# Designing a minibinder for a hemerythrin-like protein

The target is a hemerythrin-like domain-containing protein from Eubacteriales, or possibly one domain of it.

Target sequence: MNLLSYLEQHKSIGSEIDQIKEIIKRNDFEEHVDEIAHHINTLAGKLKIHLLNEDKYLYPNLKESKDNNVSHLAKEYQDEMGDLALEFTNFKDKYNTKSKLFINKLDFRSEIDVIIRKIENRIKKEENGIYKLIS

The site is mostly helical, running along the target from Asp34 to Tyr57, with a neighboring patch around loop residue Thr97. The binder is a 91-residue miniprotein.

Starting binder: QELTPAEYFVAYFGGSGAYDEELAEAFANGDVERGASVLAELEDEELDQVILDNAASFAGDFPAFNEDLAEAFIEFQQVVLRLARRERRRR

Predicted starting complex, target first:
Amino acid sequence: MNLLSYLEQHKSIGSEIDQIKEIIKRNDFEEHVDEIAHHINTLAGKLKIHLLNEDKYLYPNLKESKDNNVSHLAKEYQDEMGDLALEFTNFKDKYNTKSKLFINKLDFRSEIDVIIRKIENRIKKEENGIYKLIS
Amino acid sequence: QELTPAEYFVAYFGGSGAYDEELAEAFANGDVERGASVLAELEDEELDQVILDNAASFAGDFPAFNEDLAEAFIEFQQVVLRLARRERRRR
């Protein structure tokens, strides 16, 4: 199976996450809330594309695999994807404009850390698990 | 198997902002009147965020391997940006 486009989407998501991390490290973080909100919206678009491709094309094929290890992992991974998508949508809606981010800024650092870690853990889980089994 | 250009366009722009799914669907279907109606319903800060988001370049994400997709994104952004700026000026 050709995983090239899925791996490129992982790299694109990771690059966007890295840009967000660099901005929120700055002492002048609050002067860049509109830039941060823009990056959150960009991450949302990249993540939506990736999850939709996996849900529509990758995981349906893997769930029908004759390899029981692959089919069982695919079912587990797809079930978990729905929860992550919902959590990210709620996060995005809370922070995706300058005013929303500024009003909620006291919660932002902890909440962005949590959602980034979940996205990064999902990517690692896929690359180290089911992607290796089918590569 | 990948998303079609239309599916990719709607999913990407529909996922990137507070009201972008309805906006992306309207403009992806060429429904400029519906798109303008969605923009008119946005609060000033939401409209300003749409302007910022669509003024930014996505060229680094797509041009190396999908020129048609990159062109579609640029055309979409130009239409959204033009109408959003017109709405902002009307206010």

Every structure and effect here comes from computational prediction, and no binding was measured. Each mutant carries substitutions in the binder and is compared with the working design, the best one so far.

## The binder's N-terminus, helix 1 and the loop near Lys46

What does p.Leu3Thr + p.Ala18Glu do? Binder Leu3 packs against target Leu52, Asn53 and Tyr57, while Ala18 grazes target Asn96. The mutant comes out behind in the prediction and cannot be placed reliably. Threonine probably covers this largely hydrophobic patch less well, though the new glutamate may contribute.

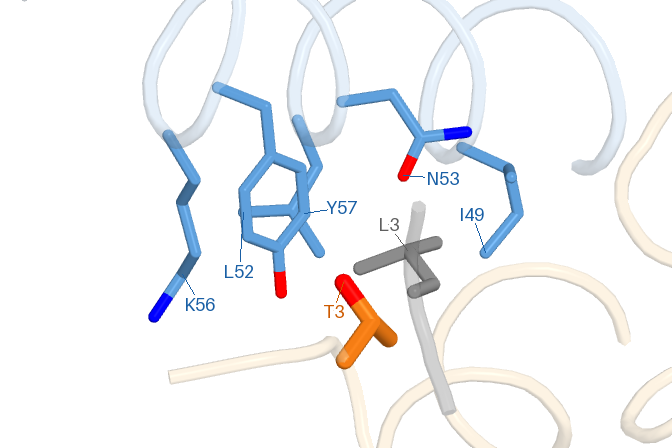
The p.Leu3Thr site, with the old side chain in gray, the new one in orange, and target Ile49, Leu52, Asn53, Lys56 and Tyr57 in blue. In every panel, a dashed line is a polar contact in that particular model; some don't hold up in repeat predictions, and the text doesn't count them.

How does p.Tyr12Val + p.Ser16Gly fare? Binder Tyr12 lies on target Gly45, Lys46 and Ile49, and Ser16 meets target Asn41 through packing and a backbone hydrogen bond. The pair is predicted to destabilize the complex, leaving its arrangement uncertain. A glycine on a target helix leaves room for a broad ring, which valine is unlikely to replace. The new Gly16 may also loosen the binder's helix.

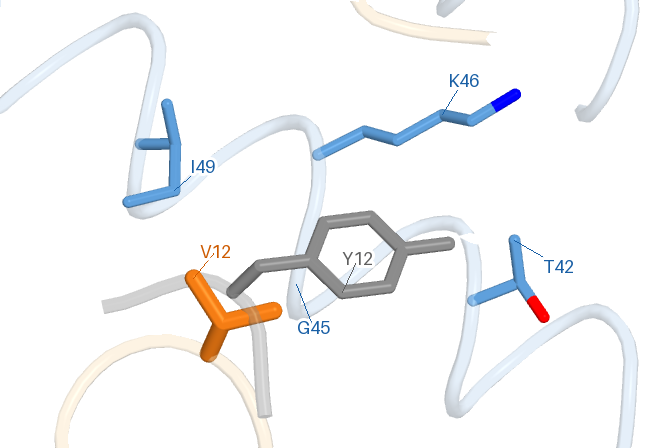
The p.Tyr12Val substitution beside target Gly45, Lys46 and Ile49.

What follows from p.Ser57Asp + p.Phe62Leu? Neither binder loop residue has a lasting contact with the target. This mutant comes out ahead in the prediction and becomes the working design. Leu62 now packs on target Lys46, Asp57 makes no steady contact, and binder Ser16 loses its backbone hydrogen bond. Leucine may fit the lysine's hydrocarbon stem better, but the two substitutions cannot be separated.

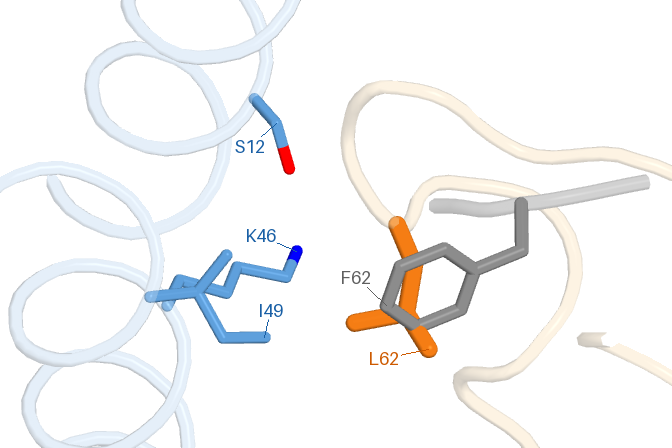
The p.Phe62Leu substitution near target Ser12, Lys46 and Ile49, with the old binder overlaid on the new pose.

## The helical face from Asp34 to Tyr57

What happens with p.Tyr12Glu + p.Ala56Leu? Binder Tyr12 covers target Gly45 and Ile49, and Ala56 brushes target His38. The mutant falls far behind in the prediction, with no dependable binding geometry. Trading a ring for a charge over nonpolar surface is a plausible cause.

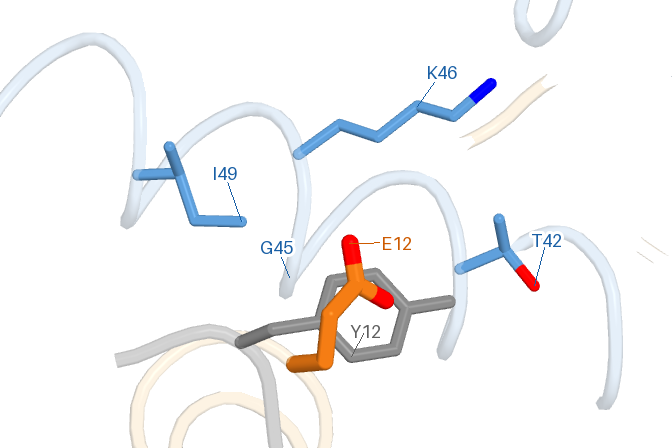
The p.Tyr12Glu substitution with target Thr42, Gly45, Lys46 and Ile49.

What about p.Ala11Asp + p.Leu52Ile? Binder Ala11 lightly touches target Gly45, Lys48, Ile49 and Leu52, while the binder's own Leu52 rests on target Asp34 and His38. These substitutions are predicted to destabilize the complex greatly, and no clear pose emerges. Aspartate may be costly to bury beside hydrophobic residues, and isoleucine's branch near the backbone may alter packing.

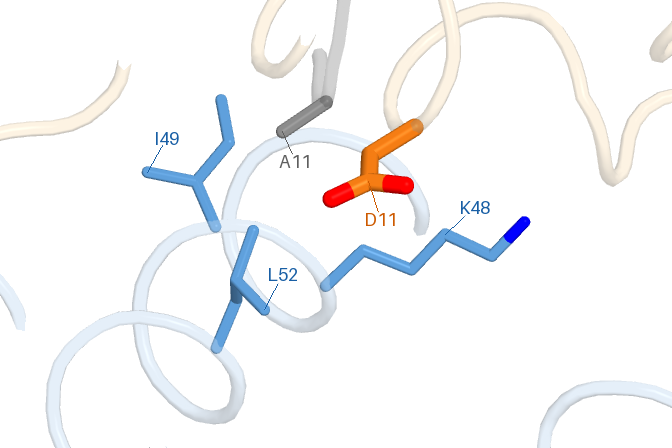
The p.Ala11Asp substitution facing target Lys48, Ile49 and Leu52.

Where does p.Tyr12Glu + p.Leu62Arg lead? It replaces the binder's ring over target Gly45 and Ile49 and its leucine on target Lys46. The prediction puts it far behind, without a trustworthy placement. A second large loss with Glu12 casts suspicion on that residue, although Arg62 could also repel the lysine.

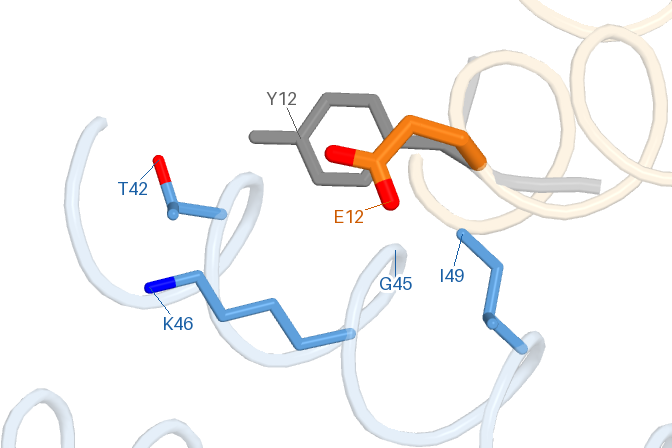
The p.Tyr12Glu substitution in this mutant, next to target Gly45, Lys46 and Ile49.

How does p.Ser16Thr + p.Leu52Glu compare? Binder Ser16 skims target Asn41, Ala44, Gly45, Lys92 and Asn96, and binder Leu52 packs on target Asp34 and His38. A large destabilization is predicted. Thr16 packs on Asn41, but Glu52 sits close to Asp34, where the like charges probably repel. Elsewhere, binder Phe65 gains target Gln9, while binder Leu3 leaves target Tyr57 and binder Tyr8 loses its hydrogen bond to target Asn53.

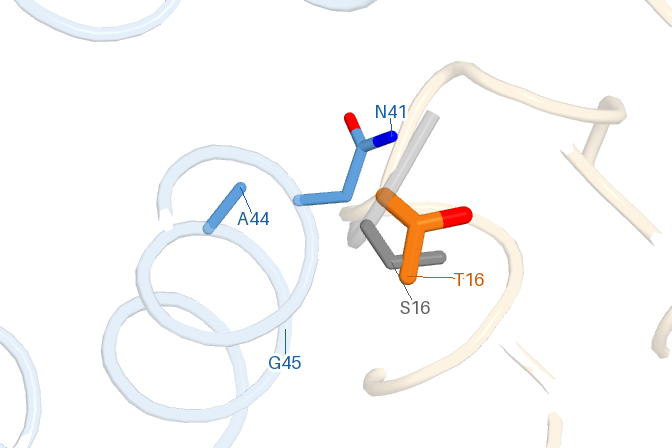
The p.Ser16Thr substitution near target Asn41, Ala44 and Gly45.

What is the effect of p.Gly15Met + p.Asp53Met? Binder Gly15 just reaches target Ala44, Gly45, Lys48 and Lys92, and Asp53 hydrogen-bonds to target His38 and Asn41, also packing on the latter. The mutant comes out far behind, and the prediction cannot settle its position. Methionine may be too bulky where glycine allowed a close approach. Aspartate's hydrogen bonds are also given up, at an unknown cost.

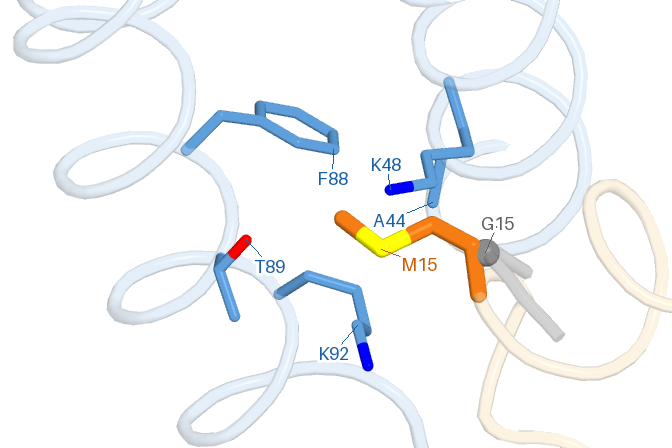
The p.Gly15Met substitution among target Ala44, Lys48, Phe88, Thr89 and Lys92.

What does p.Glu2Asp + p.Ala56Leu change? Binder Glu2 and Ala56 make only glancing contact with target Tyr57 and His38, respectively. The pair is predicted to destabilize the complex. Asp2 still grazes Tyr57, Leu56 packs on His38, and binder Phe58 and Phe65 gain target Thr42 and Gln9. However, binder Leu3 loses its packing on Tyr57, Tyr8 its bond to target Asn53, and Asp53 its packing on target Asn41. The larger leucine may nudge the binder off these contacts.

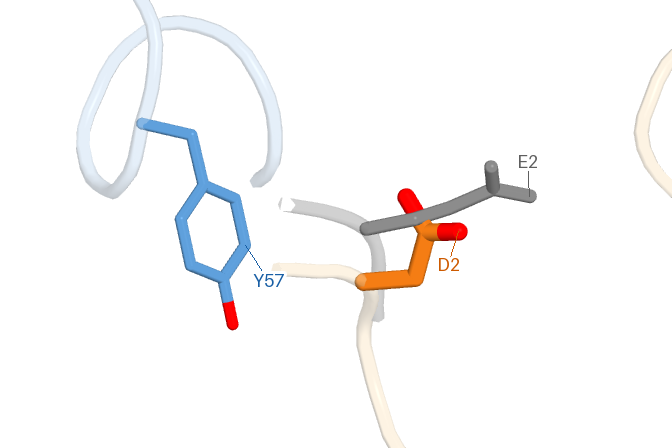
The p.Glu2Asp substitution beside target Tyr57.

## Binder helix 4 and the Thr97 patch

What comes of p.Glu45Asp + p.Gly60Asp? Binder Glu45 hydrogen-bonds to target Thr97 and packs on Thr97 and Ser99, while Gly60 has no regular partner. The mutant is predicted to stabilize the complex, and both substitutions join the working design. Asp45 keeps the hydrogen bond and the Ser99 packing, and Asp60 stays free of steady contact. A shorter acid may hold the bond with less flexibility, but the contacts do not clearly explain the gain.

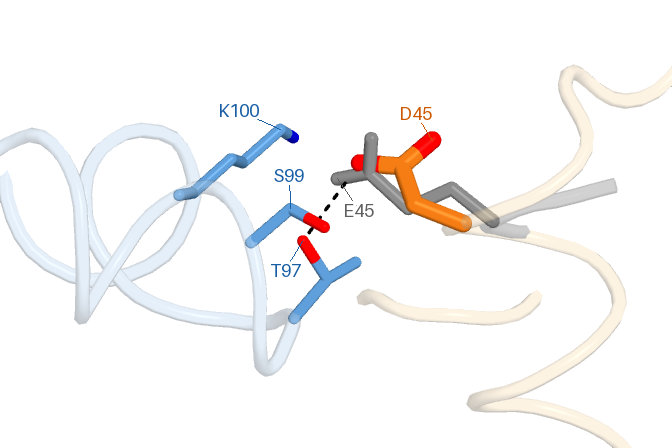
The p.Glu45Asp substitution near target Thr97, Ser99 and Lys100.

How does the complex respond to p.Ala18Ile + p.Gln49Glu? Binder Ala18 brushes target Asn41 and Asn96, and Gln49 packs on target Thr97 and hydrogen-bonds to the Lys98 backbone. This mutant lands far behind in the prediction. Ile18 packs on Asn41, and Glu49 turns to bond with target His38 and Asn41. Binder Asp53 loses its own bond to Asn41, binder Leu52 leaves target Asp34, and binder Asp45 trades packing on target Ser99 for a hydrogen bond. Glutamate cannot donate hydrogen bonds as glutamine does, which may drive this rearrangement.

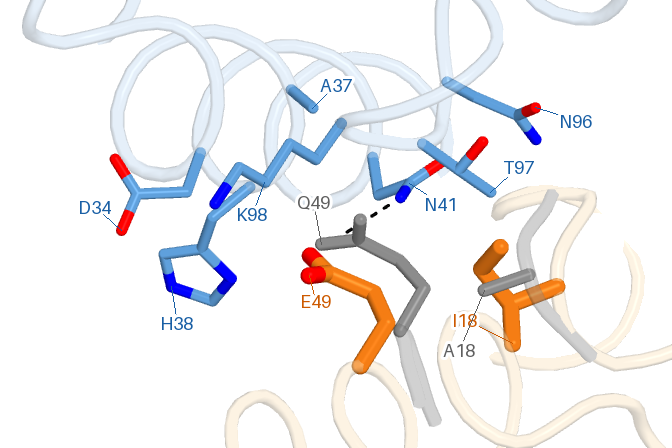
The p.Gln49Glu and p.Ala18Ile substitutions with target His38, Asn41, Asn96, Thr97 and Lys98.

And p.Glu46Gly + p.Gln49Arg? Binder Glu46 grazes target Thr97, next to Gln49's contacts with Thr97 and the Lys98 backbone. The pair is predicted to destabilize the complex severely. Gly46 has no steady contact, and Arg49 packs on target Asn41 instead. Both charged replacements abandon glutamine's contacts, suggesting that a neutral amide suits this spot, though glycine may also weaken the helix.

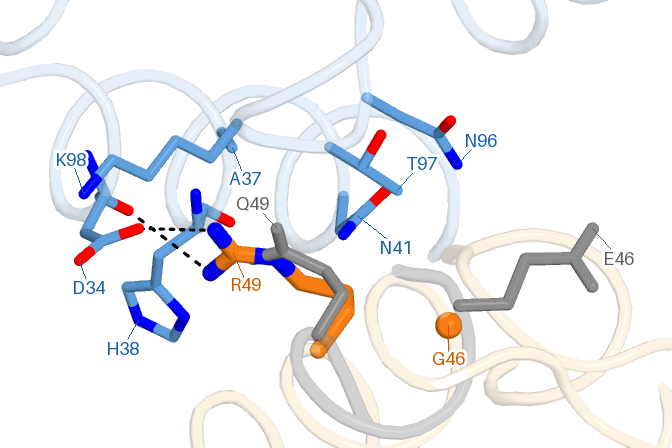
The p.Gln49Arg and p.Glu46Gly substitutions with target His38, Asn41, Thr97 and Lys98.

## The surface around Ile49 and Lys46

What does p.Tyr8Phe + p.Tyr12Asp yield? Both binder tyrosines pack on target Ile49, and Tyr12 also covers target Gly45. The mutant comes out behind in the prediction. Both new residues still touch Ile49, but Asp12 misses Gly45. As with valine and glutamate, losing the ring's breadth is a likely cost, and Phe8 lacks a hydroxyl for hydrogen bonding.

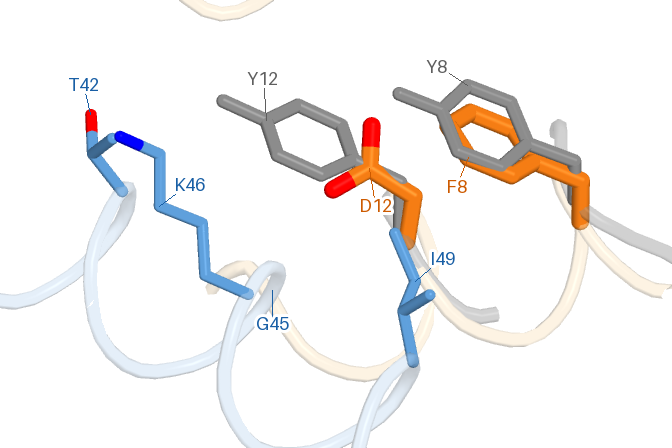
The p.Tyr12Asp and p.Tyr8Phe substitutions by target Gly45, Lys46 and Ile49.

What results from p.Asp53Leu + p.Asp61Glu? Binder Asp53 hydrogen-bonds to target His38 and Asn41, and Asp61 packs on target Thr42, close to the like charge of target Glu16. The substitutions are predicted to stabilize the complex and are carried forward.

The pose shifts: Leu53 packs on Asn41, while Glu61 hydrogen-bonds to target Ser12 and lies along Lys46. Binder Gln1 and Leu3 gain backbone hydrogen bonds to target Lys56 and Tyr57, and binder Asp45 moves its packing from target Ser99 to Thr97. Binder Glu7 loses its salt bridge to Lys56, and Gln49 its bond to target Lys98. Glutamate's reach may relieve repulsion, though neither substitution is isolated. Asp53's hydrogen bonds appear dispensable, so their loss alone is unlikely to explain the earlier methionine result.

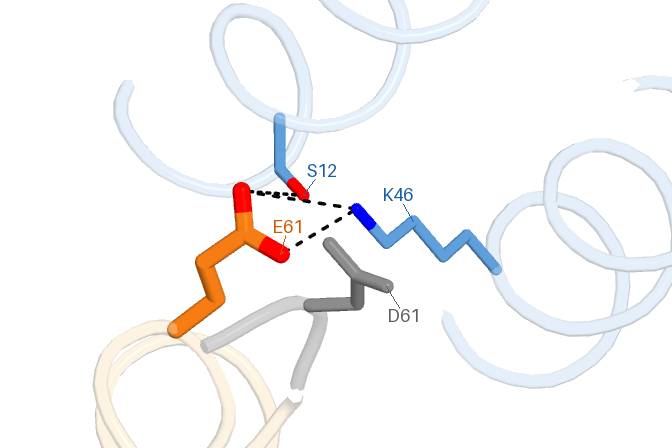
The p.Asp61Glu substitution near target Ser12 and Lys46, with the old binder overlaid on the new pose.

How does p.Glu61Asp + p.Ala64Asp perform? Binder Glu61 engages target Ser12 and Lys46, while Ala64 has no persistent contact. The prediction places this mutant behind. Asp61 bonds to Ser12, forms a salt bridge with Lys46, packs on target Gln9 and makes backbone hydrogen bonds with Gln9 and Asn53. Asp64 grazes target Ser5. These richer contacts do not explain the loss.

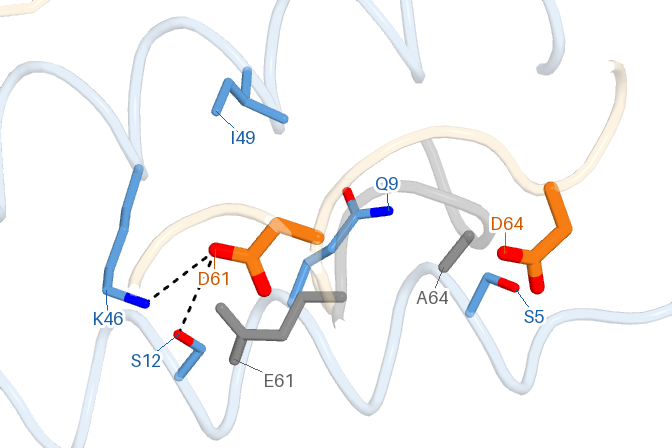
The p.Glu61Asp and p.Ala64Asp substitutions near target Ser5, Gln9, Ser12 and Lys46, with the old binder overlaid on the new pose.

## The edges of the interface

What happens with p.Ala56Gly + p.Phe65Met? Binder Ala56 now lacks steady contact, and Phe65 skims target Asn53. The pair is predicted to destabilize the complex. Neither new residue holds on to the target, and binder Phe58 leaves target Ile49. At the binder's N-terminus, the backbone bonds give way to packing on target Tyr57 and Asn53 and the earlier salt bridge to Lys56. The substitutions may act indirectly, by loosening the loop that positions Phe58.

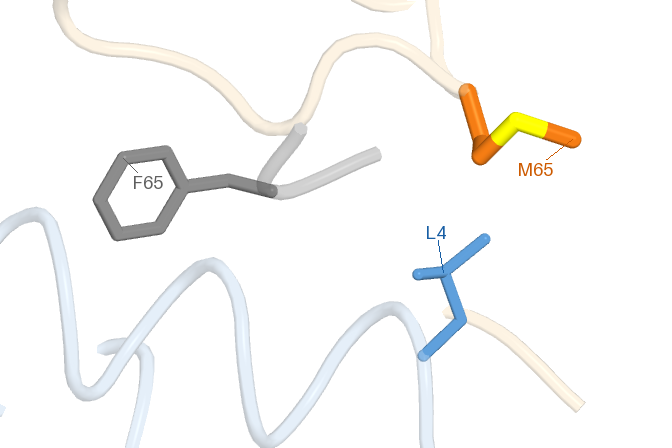
The p.Phe65Met substitution near target Leu4, with the old binder overlaid on the new pose.

What does p.Leu52Arg + p.Ala64Asp bring? Binder Leu52 packs on target His38, and Ala64 has no steady partner. The mutant comes out behind in the prediction. Arg52 forms a salt bridge with target Asp34 and packs on Glu35 and His38, while Asp64 brushes target Glu8. The binder's N-terminus again swaps its backbone bonds for packing and the Lys56 salt bridge. An exposed charge pair may offer little here, but Asp64 appears in both this loss and an earlier one, so arginine need not be the cause.

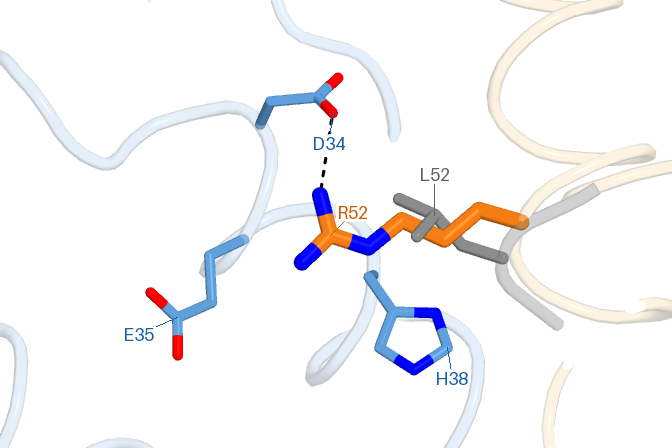
The p.Leu52Arg substitution facing target Asp34, Glu35 and His38.

## What the target wants from a binder

The best design carries p.Glu45Asp + p.Asp53Leu + p.Ser57Asp + p.Gly60Asp + p.Asp61Glu + p.Phe62Leu. It comes out far ahead of the start in the prediction, with a confidently modelled interface.

Final binder: QELTPAEYFVAYFGGSGAYDEELAEAFANGDVERGASVLAELEDDELDQVILLNAADFADELPAFNEDLAEAFIEFQQVVLRLARRERRRR

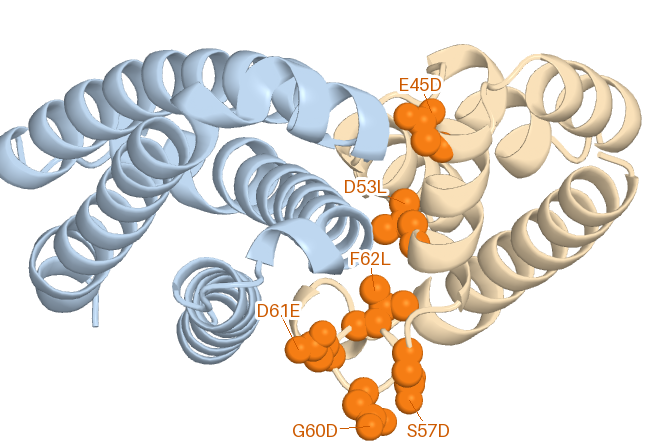
The final complex, with the target in pale blue, the binder in pale orange and side chains that differ from the start as orange spheres.

The predictions favor broad, uncharged side chains over target Gly45, Lys46 and Ile49, supplied by binder Tyr8, Tyr12 and Phe58, with Tyr8 also hydrogen-bonding to target Asn53. Binder Leu3 provides hydrophobic cover for target Leu52 and Tyr57.

On binder helix 4, they favor a short acid at position 45 for target Thr97 and Ser99, and a neutral glutamine at 49, which in the final model lies among target Asp34, Ala37, His38, Asn41 and Thr97. Leucines at binder positions 52 and 53 pack on target His38 and Asn41, and a glutamate at 61 reaches target Ser12 and Lys46.

Because the substitutions came in pairs, these preferences are inferences. The predictions argue against losing the ring at binder position 12, placing a charge at 11 or 49, adding bulk at 15 or 56, or putting an acid at 52 next to target Asp34. They also show that a new salt bridge or hydrogen bond need not improve a design.